Mutating a minibinder against a bacterial sorting domain protein

The target is a bacterial secretion system C-terminal sorting domain-containing protein, or possibly one domain of it.

Target sequence: MPDQFSLHPVWPNPFNASATVTVDLPEASDLSVTVFGLDGREVAVLTQGYRPAGSHNLHFNGEGLATGVYFVQATTGDNQTIVRKVTLLK

Starting binder sequence: DKIEEFIDDLIDEVDDDLKEAIKKARKKMGVSSRSAQIQKRLFKAYMKDQFEEQAEKYGQDPEDEEFKKAAKKVLRREAKEFKRDIKRLMRQ

Every structure here is computed, and every judgment about binding is inferred from those structures rather than measured.

1. Q: The first mutant changes the binder's tyrosine 46 to glutamate, glutamate 53 to tyrosine and leucine 89 to tyrosine. In helix 2, Tyr46 rests on target Phe71 and Lys85, and Glu53 forms a salt bridge with target Arg84. In helix 3, Leu89 meets target Leu38 and Asp39. Is predicted binding better than the starting design's, worse or the same? A: Far worse. The model cannot place the mutant reliably. Putting a charge against the Phe71 ring is a plausible cause, though any of the mutations could contribute. The starting design remains the incumbent, the best so far.

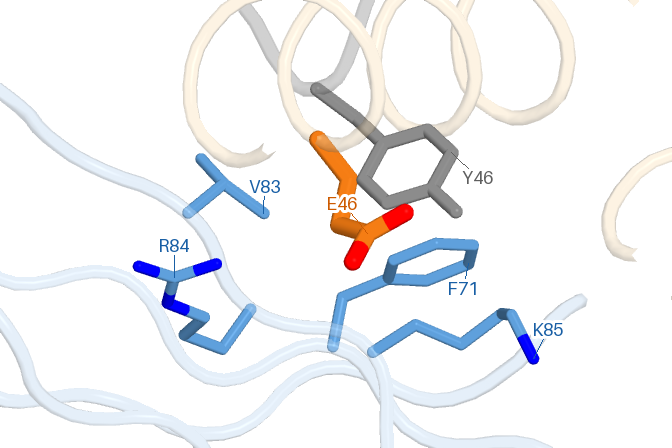
Binder tyrosine 46 (gray) to glutamate (orange), with target Phe71, Val83, Arg84 and Lys85 in blue. In every panel, a dashed line is a polar contact in that particular model; the text counts only contacts that most of the models share.

2. Q: Binder Glu53 pairs with target Arg84, while Glu81, in helix 3, only grazes target Lys85. What does changing glutamate 53 to arginine and glutamate 81 to serine do to predicted affinity? A: Nothing meaningful, so the incumbent stays. Arg53 lies against Arg84 despite their like charges, and Ser81 still grazes Lys85. The salt bridge seems dispensable, perhaps because packing compensates.

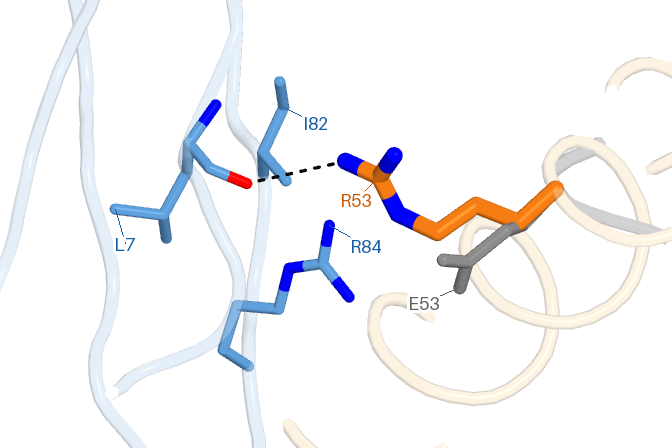
Binder glutamate 53 to arginine, with target Leu7, Ile82 and Arg84.

3. Q: In helix 2, binder Gln39 hydrogen-bonds to the target's Leu38 backbone and touches its Asp39, while Tyr46 covers target Phe71 and Lys85. With glutamine 39 to glutamate and tyrosine 46 to tryptophan, is the binder predicted to become less sticky? A: Yes, less sticky, and the mutant is dropped. No dependable binding arrangement emerges. Glutamate may be repelled by Asp39, or tryptophan may be too large.

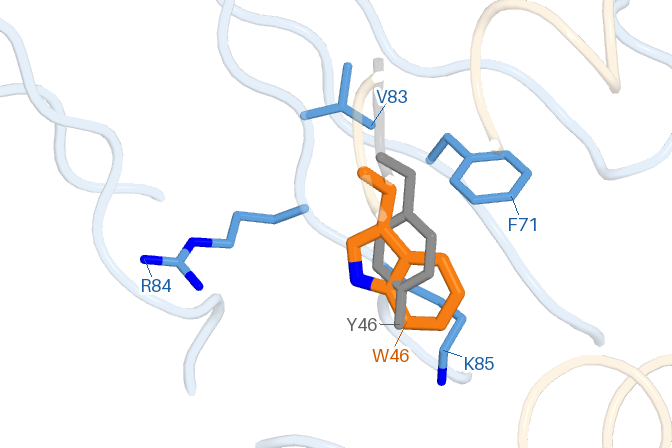
Binder tyrosine 46 to tryptophan, with target Phe71, Val83, Arg84 and Lys85.

4. Q: Along helix 2, binder Ile38 contacts target Phe36 and Gly40, Asp49 touches target Ile82 and hydrogen-bonds to the target's Val83 backbone, and Glu53 pairs with target Arg84. Do isoleucine 38 to tyrosine, aspartate 49 to asparagine and glutamate 53 to aspartate make a stronger predicted binder? A: No, a weaker one, and the incumbent stands. The mutant's placement is uncertain. Crowding by the new ring is one possibility, but the mutations cannot be separated.

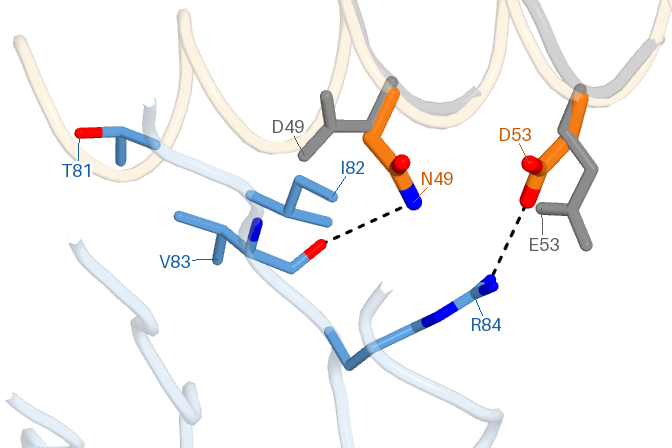
Binder aspartate 49 to asparagine and glutamate 53 to aspartate, with target Thr81, Ile82, Val83 and Arg84.

5. Q: Binder Leu42, in helix 2, sits on the target's strand residues Phe36, Phe71, Gln73 and Val83, and Glu81 brushes target Lys85. With leucine 42 to methionine and glutamate 81 to aspartate, is modelled binding better, worse or the same? A: About the same, so neither is kept. Met42 retains the same partners, suggesting that a flexible, similarly sized nonpolar chain also fits. Asp81 makes no lasting contact, and binder Gln39 stops leaning on target Asp39.

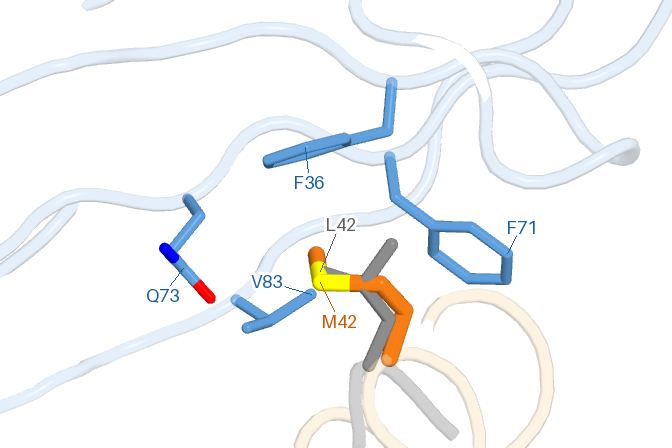
Binder leucine 42 to methionine, with target Phe36, Phe71, Gln73 and Val83.

6. Q: Binder Met29, in helix 1, scarcely reaches target Asp39 and Arg41, and Arg88, in helix 3, has no consistent target partner. What do methionine 29 to leucine and arginine 88 to glutamate do to computed affinity? A: They raise it, and this mutant becomes the incumbent. The Leu29 backbone hydrogen-bonds to Arg41, while Glu88 also finds no partner. Leucine may settle the helix end into a useful position, although an indirect effect of Glu88 is possible too.

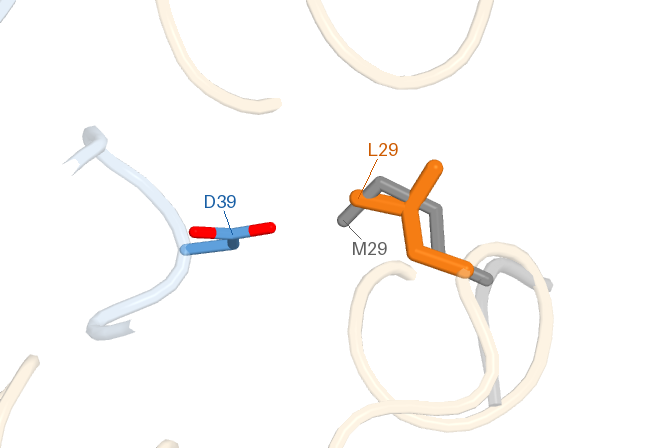
Binder methionine 29 to leucine, with target Asp39.

7. Q: Binder Ser35, in helix 2, lies against target Gly40. Tyr46 now touches target Phe71, Val83 and Lys85, and Glu53 still pairs with target Arg84. Do serine 35 to tyrosine, tyrosine 46 to aspartate and glutamate 53 to glutamine leave the modelled binder less sticky? A: Yes, much less, and all are discarded. No reliable complex is found. A ring may not fit against Gly40, and aspartate probably suits the nonpolar Phe71 and Val83 poorly.

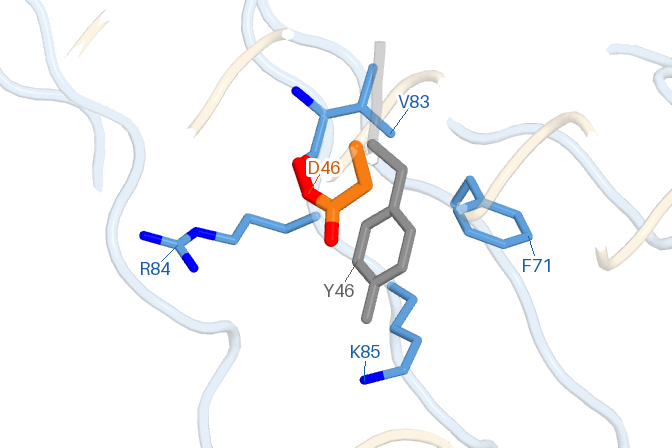
Binder tyrosine 46 to aspartate, with target Phe71, Val83, Arg84 and Lys85.

8. Q: Binder Tyr46 covers target Phe71, Val83 and Lys85, while Ile86, in helix 3, skims target Leu38. Do tyrosine 46 to phenylalanine and isoleucine 86 to threonine give a stronger predicted binder? A: No, it is expected to bind about as well, and the incumbent stays. Both new residues keep the old contacts, which suggests that position 46 can do without its hydroxyl.

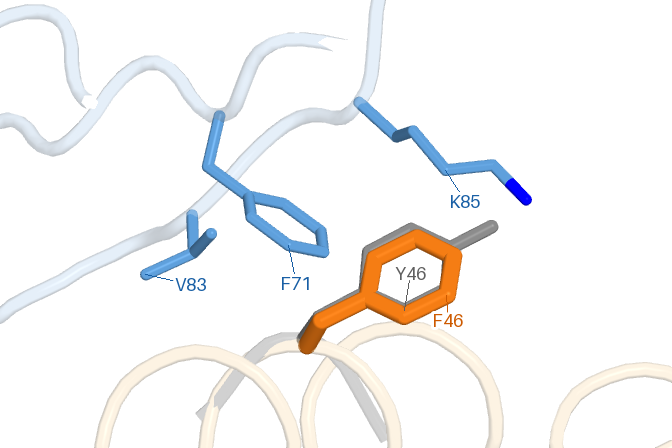
Binder tyrosine 46 to phenylalanine, with target Phe71, Val83 and Lys85.

9. Q: Binder Glu56, in helix 2, just reaches target Gln4, and Leu89 rests on target Leu38 and Asp39. With glutamate 56 to aspartate and leucine 89 to lysine, is predicted binding better, worse or the same? A: Worse, so neither is retained. Asp56 loses touch with the target, Lys89 keeps only Asp39, and binder Gln92 loses its hydrogen bond to the target's Thr67 backbone. Lost nonpolar packing on Leu38 may outweigh any attraction between lysine and Asp39.

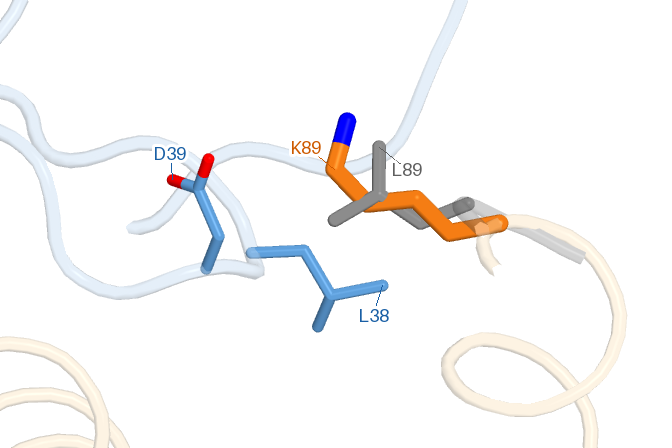
Binder leucine 89 to lysine, with target Leu38 and Asp39.

10. Q: Binder Tyr46 contacts target Phe71, Val83 and Lys85. In helix 3, Asp85 meets target Val69, and Leu89 meets target Leu38 and Asp39. What do tyrosine 46 to valine, aspartate 85 to glutamate and leucine 89 to tyrosine do to expected affinity? A: They lower it sharply, and the incumbent holds. No contacts can be trusted. Valine may be too short to replace the ring, and tyrosine too bulky at position 89.

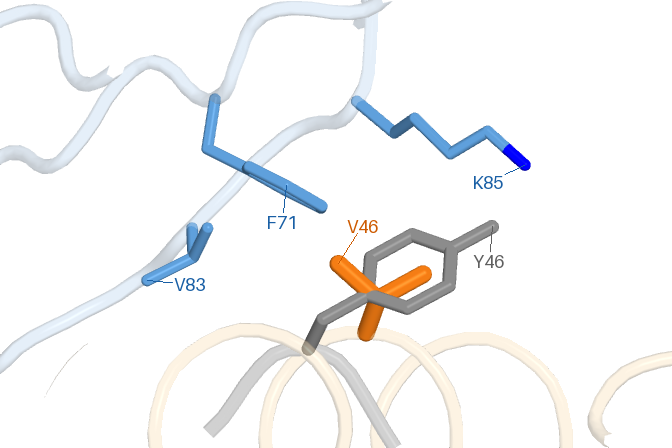
Binder tyrosine 46 to valine, with target Phe71, Val83 and Lys85.

11. Q: The backbone of binder Leu29 hydrogen-bonds to target Arg41, and Asp85 touches target Val69. With leucine 29 to isoleucine and aspartate 85 to glycine, is the binder predicted to become less sticky? A: Yes, less sticky, so both are set aside. Ile29 makes no stable contact, Gly85 merely brushes target Leu38, and binder Val31 comes off target Asp39. Both replacements favor helices less than the originals do, which may disturb these contacts.

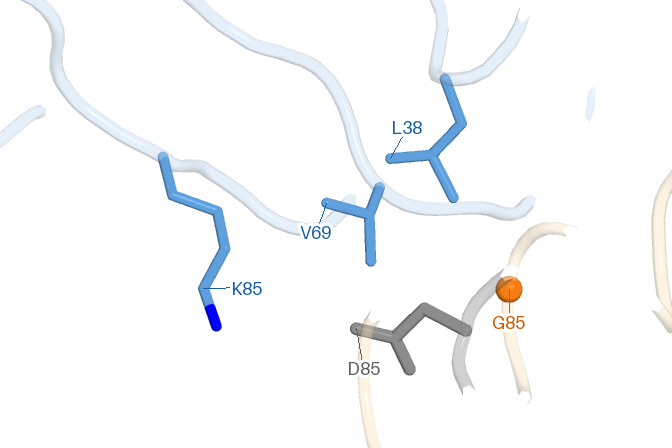
Binder aspartate 85 to glycine, with target Leu38, Val69 and Lys85.

12. Q: Binder Ile38 lies on target Phe36 and Gly40, Leu42 lies on target Phe36, Phe71 and Gln73, and Glu56 grazes target Gln4. Do isoleucine 38 to methionine, leucine 42 to tryptophan and glutamate 56 to aspartate make a stronger modelled binder? A: No, a far weaker one, and the incumbent remains. The model finds no convincing fit. Tryptophan plausibly overfills a space that accepts leucine or methionine, though its effect is not isolated.

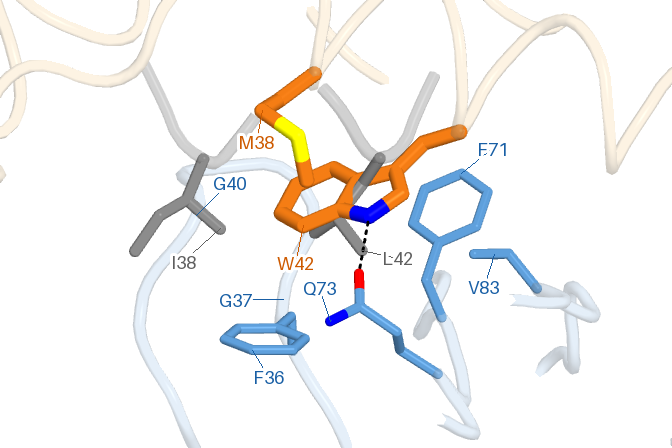
Binder leucine 42 to tryptophan and isoleucine 38 to methionine, with target Phe36, Gly40, Phe71, Gln73 and Val83.

13. Q: Binder Gly30, in a loop, hydrogen-bonds through its backbone to target Arg41. Ser35 meets target Gly40, and Glu81 skims target Lys85. With glycine 30 to serine, serine 35 to glutamate and glutamate 81 to proline, is computed binding better, worse or the same? A: Far worse, and none is kept. The complex is too uncertain to show why. Serine could strain the loop, glutamate could crowd Gly40, and proline could kink helix 3.

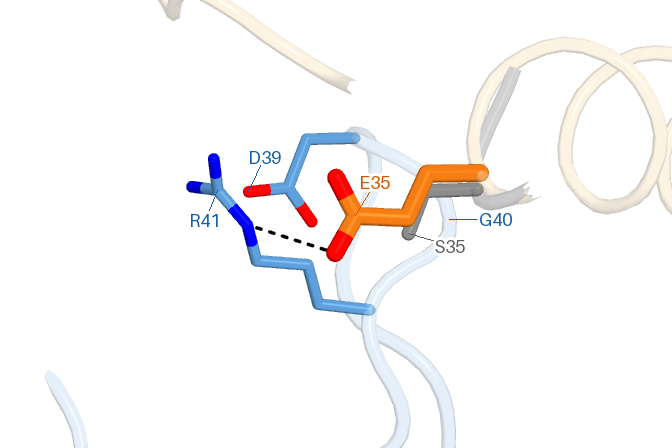
Binder serine 35 to glutamate, with target Asp39, Gly40 and Arg41.

14. Q: Binder Ile38 contacts target Phe36 and Gly40, while Phe82, in helix 3, spans target Leu38 and Phe71. What do isoleucine 38 to phenylalanine and phenylalanine 82 to leucine do to predicted affinity? A: They lower it greatly, leaving the incumbent in place. The mutant has no well-defined position on the target. Both sites stay nonpolar, so shape is the likely problem: too much bulk at 38, too little at 82, or both.

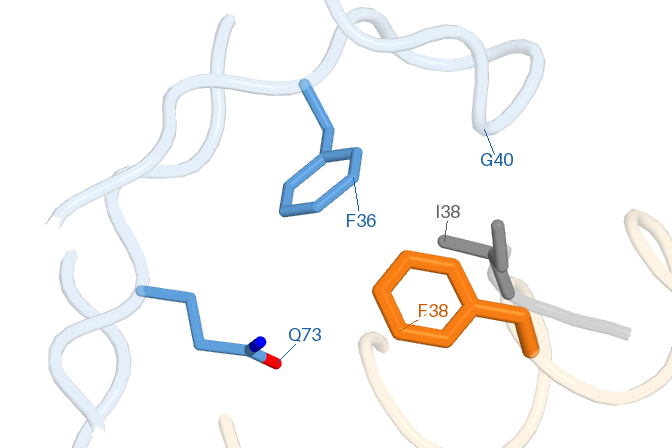
Binder isoleucine 38 to phenylalanine, with target Phe36, Gly40 and Gln73.

15. Q: In helix 3, binder Glu78 forms a salt bridge with target Lys85, and Leu89 touches target Leu38 and Asp39. With glutamate 78 to aspartate and leucine 89 to tryptophan, is the binder expected to become less sticky? A: Yes, much less, and the mutant is dropped. Its contacts cannot be assigned reliably. Aspartate may fall short of Lys85, and tryptophan may crowd the target loop, consistent with both mutants carrying tyrosine at 89.

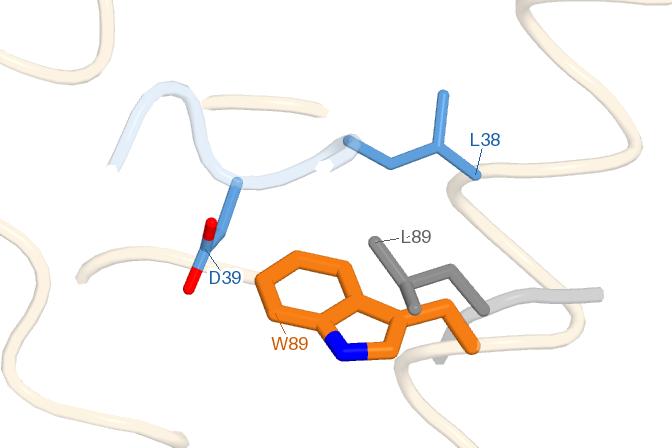
Binder leucine 89 to tryptophan, with target Leu38 and Asp39.

16. Q: Binder Val31, in a loop, touches target Asp39, and Ser35 touches target Gly40. Asp49 meets target Ile82 and hydrogen-bonds to the target's Val83 backbone. Do valine 31 to isoleucine, serine 35 to alanine and aspartate 49 to alanine give a stronger predicted binder? A: Yes, stronger, and this mutant becomes the incumbent. Ile31 and Ala35 keep their partners, Ala49 only grazes Ile82 and Val83, and binder Glu56 gains a hydrogen bond to target Gln4. Removing a charge beside nonpolar residues may repay the lost Val83 bond, but no single mutation can take the credit.

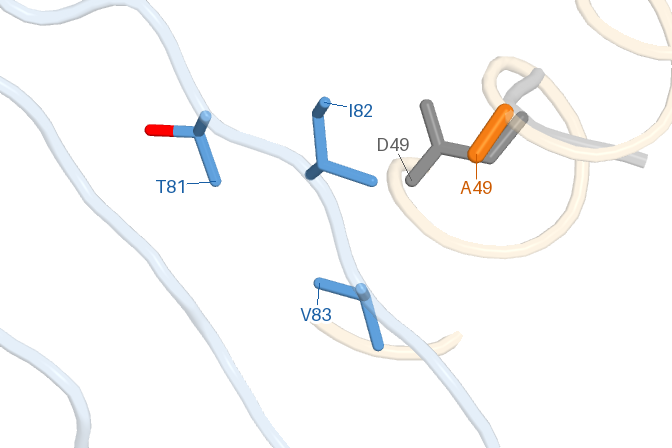
Binder aspartate 49 to alanine, with target Thr81, Ile82 and Val83.

17. Q: Binder Tyr46 now rests on target Phe71, Val83, Arg84 and Lys85, while Val74, in helix 3, has no regular target contact. With tyrosine 46 to phenylalanine and valine 74 to alanine, is predicted binding better, worse or the same? A: Better, and both join the incumbent. Phe46 keeps the same partners and Ala74 gains none, so these contacts do not explain the gain. The earlier Phe46 mutant only tied, so the accompanying mutations or the changed background may matter.

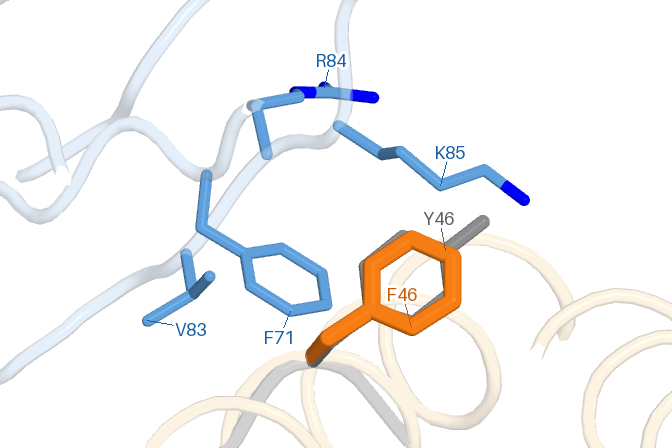
Binder tyrosine 46 to phenylalanine, with target Phe71, Val83, Arg84 and Lys85.

The best design combines the mutations of mutants 6, 16 and 17, and is predicted to bind far better than the start.

Final binder sequence: DKIEEFIDDLIDEVDDDLKEAIKKARKKLGISSRAAQIQKRLFKAFMKAQFEEQAEKYGQDPEDEEFKKAAKKALRREAKEFKRDIKELMRQ

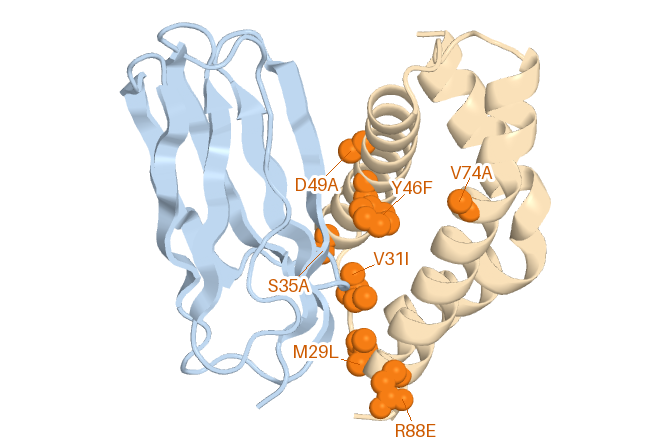
The final complex, with the target pale blue, the binder pale orange and side chains that differ from the start as orange spheres.

The predictions favor a closely fitted nonpolar face on binder helices 2 and 3. Against the target's Phe36, Phe71 and Val83 patch, they favor isoleucine at 38, leucine or methionine at 42, and phenylalanine or tyrosine at 46. Binder Phe82 and Leu89 cover target Leu38, whose backbone hydrogen-bonds to binder Gln39. A small residue suits position 35, opposite target Gly40, and alanine is accepted at 49.

Around this core, the best model pairs binder Glu78 and Glu81 with target Lys85, Glu53 with target Arg84, and Glu56 with target Gln4. Positions 53 and 81 tolerate some substitution in the starting design, so their charges appear secondary.

The predictions disfavor mutants with aromatic rings at binder positions 35, 38, 42 or 89; acids at 35, 39 or 46; valine or tryptophan at 46; lysine at 89; or glycine or proline within helix 3. Each of these appears only alongside other mutations, so the individual warnings remain inferences.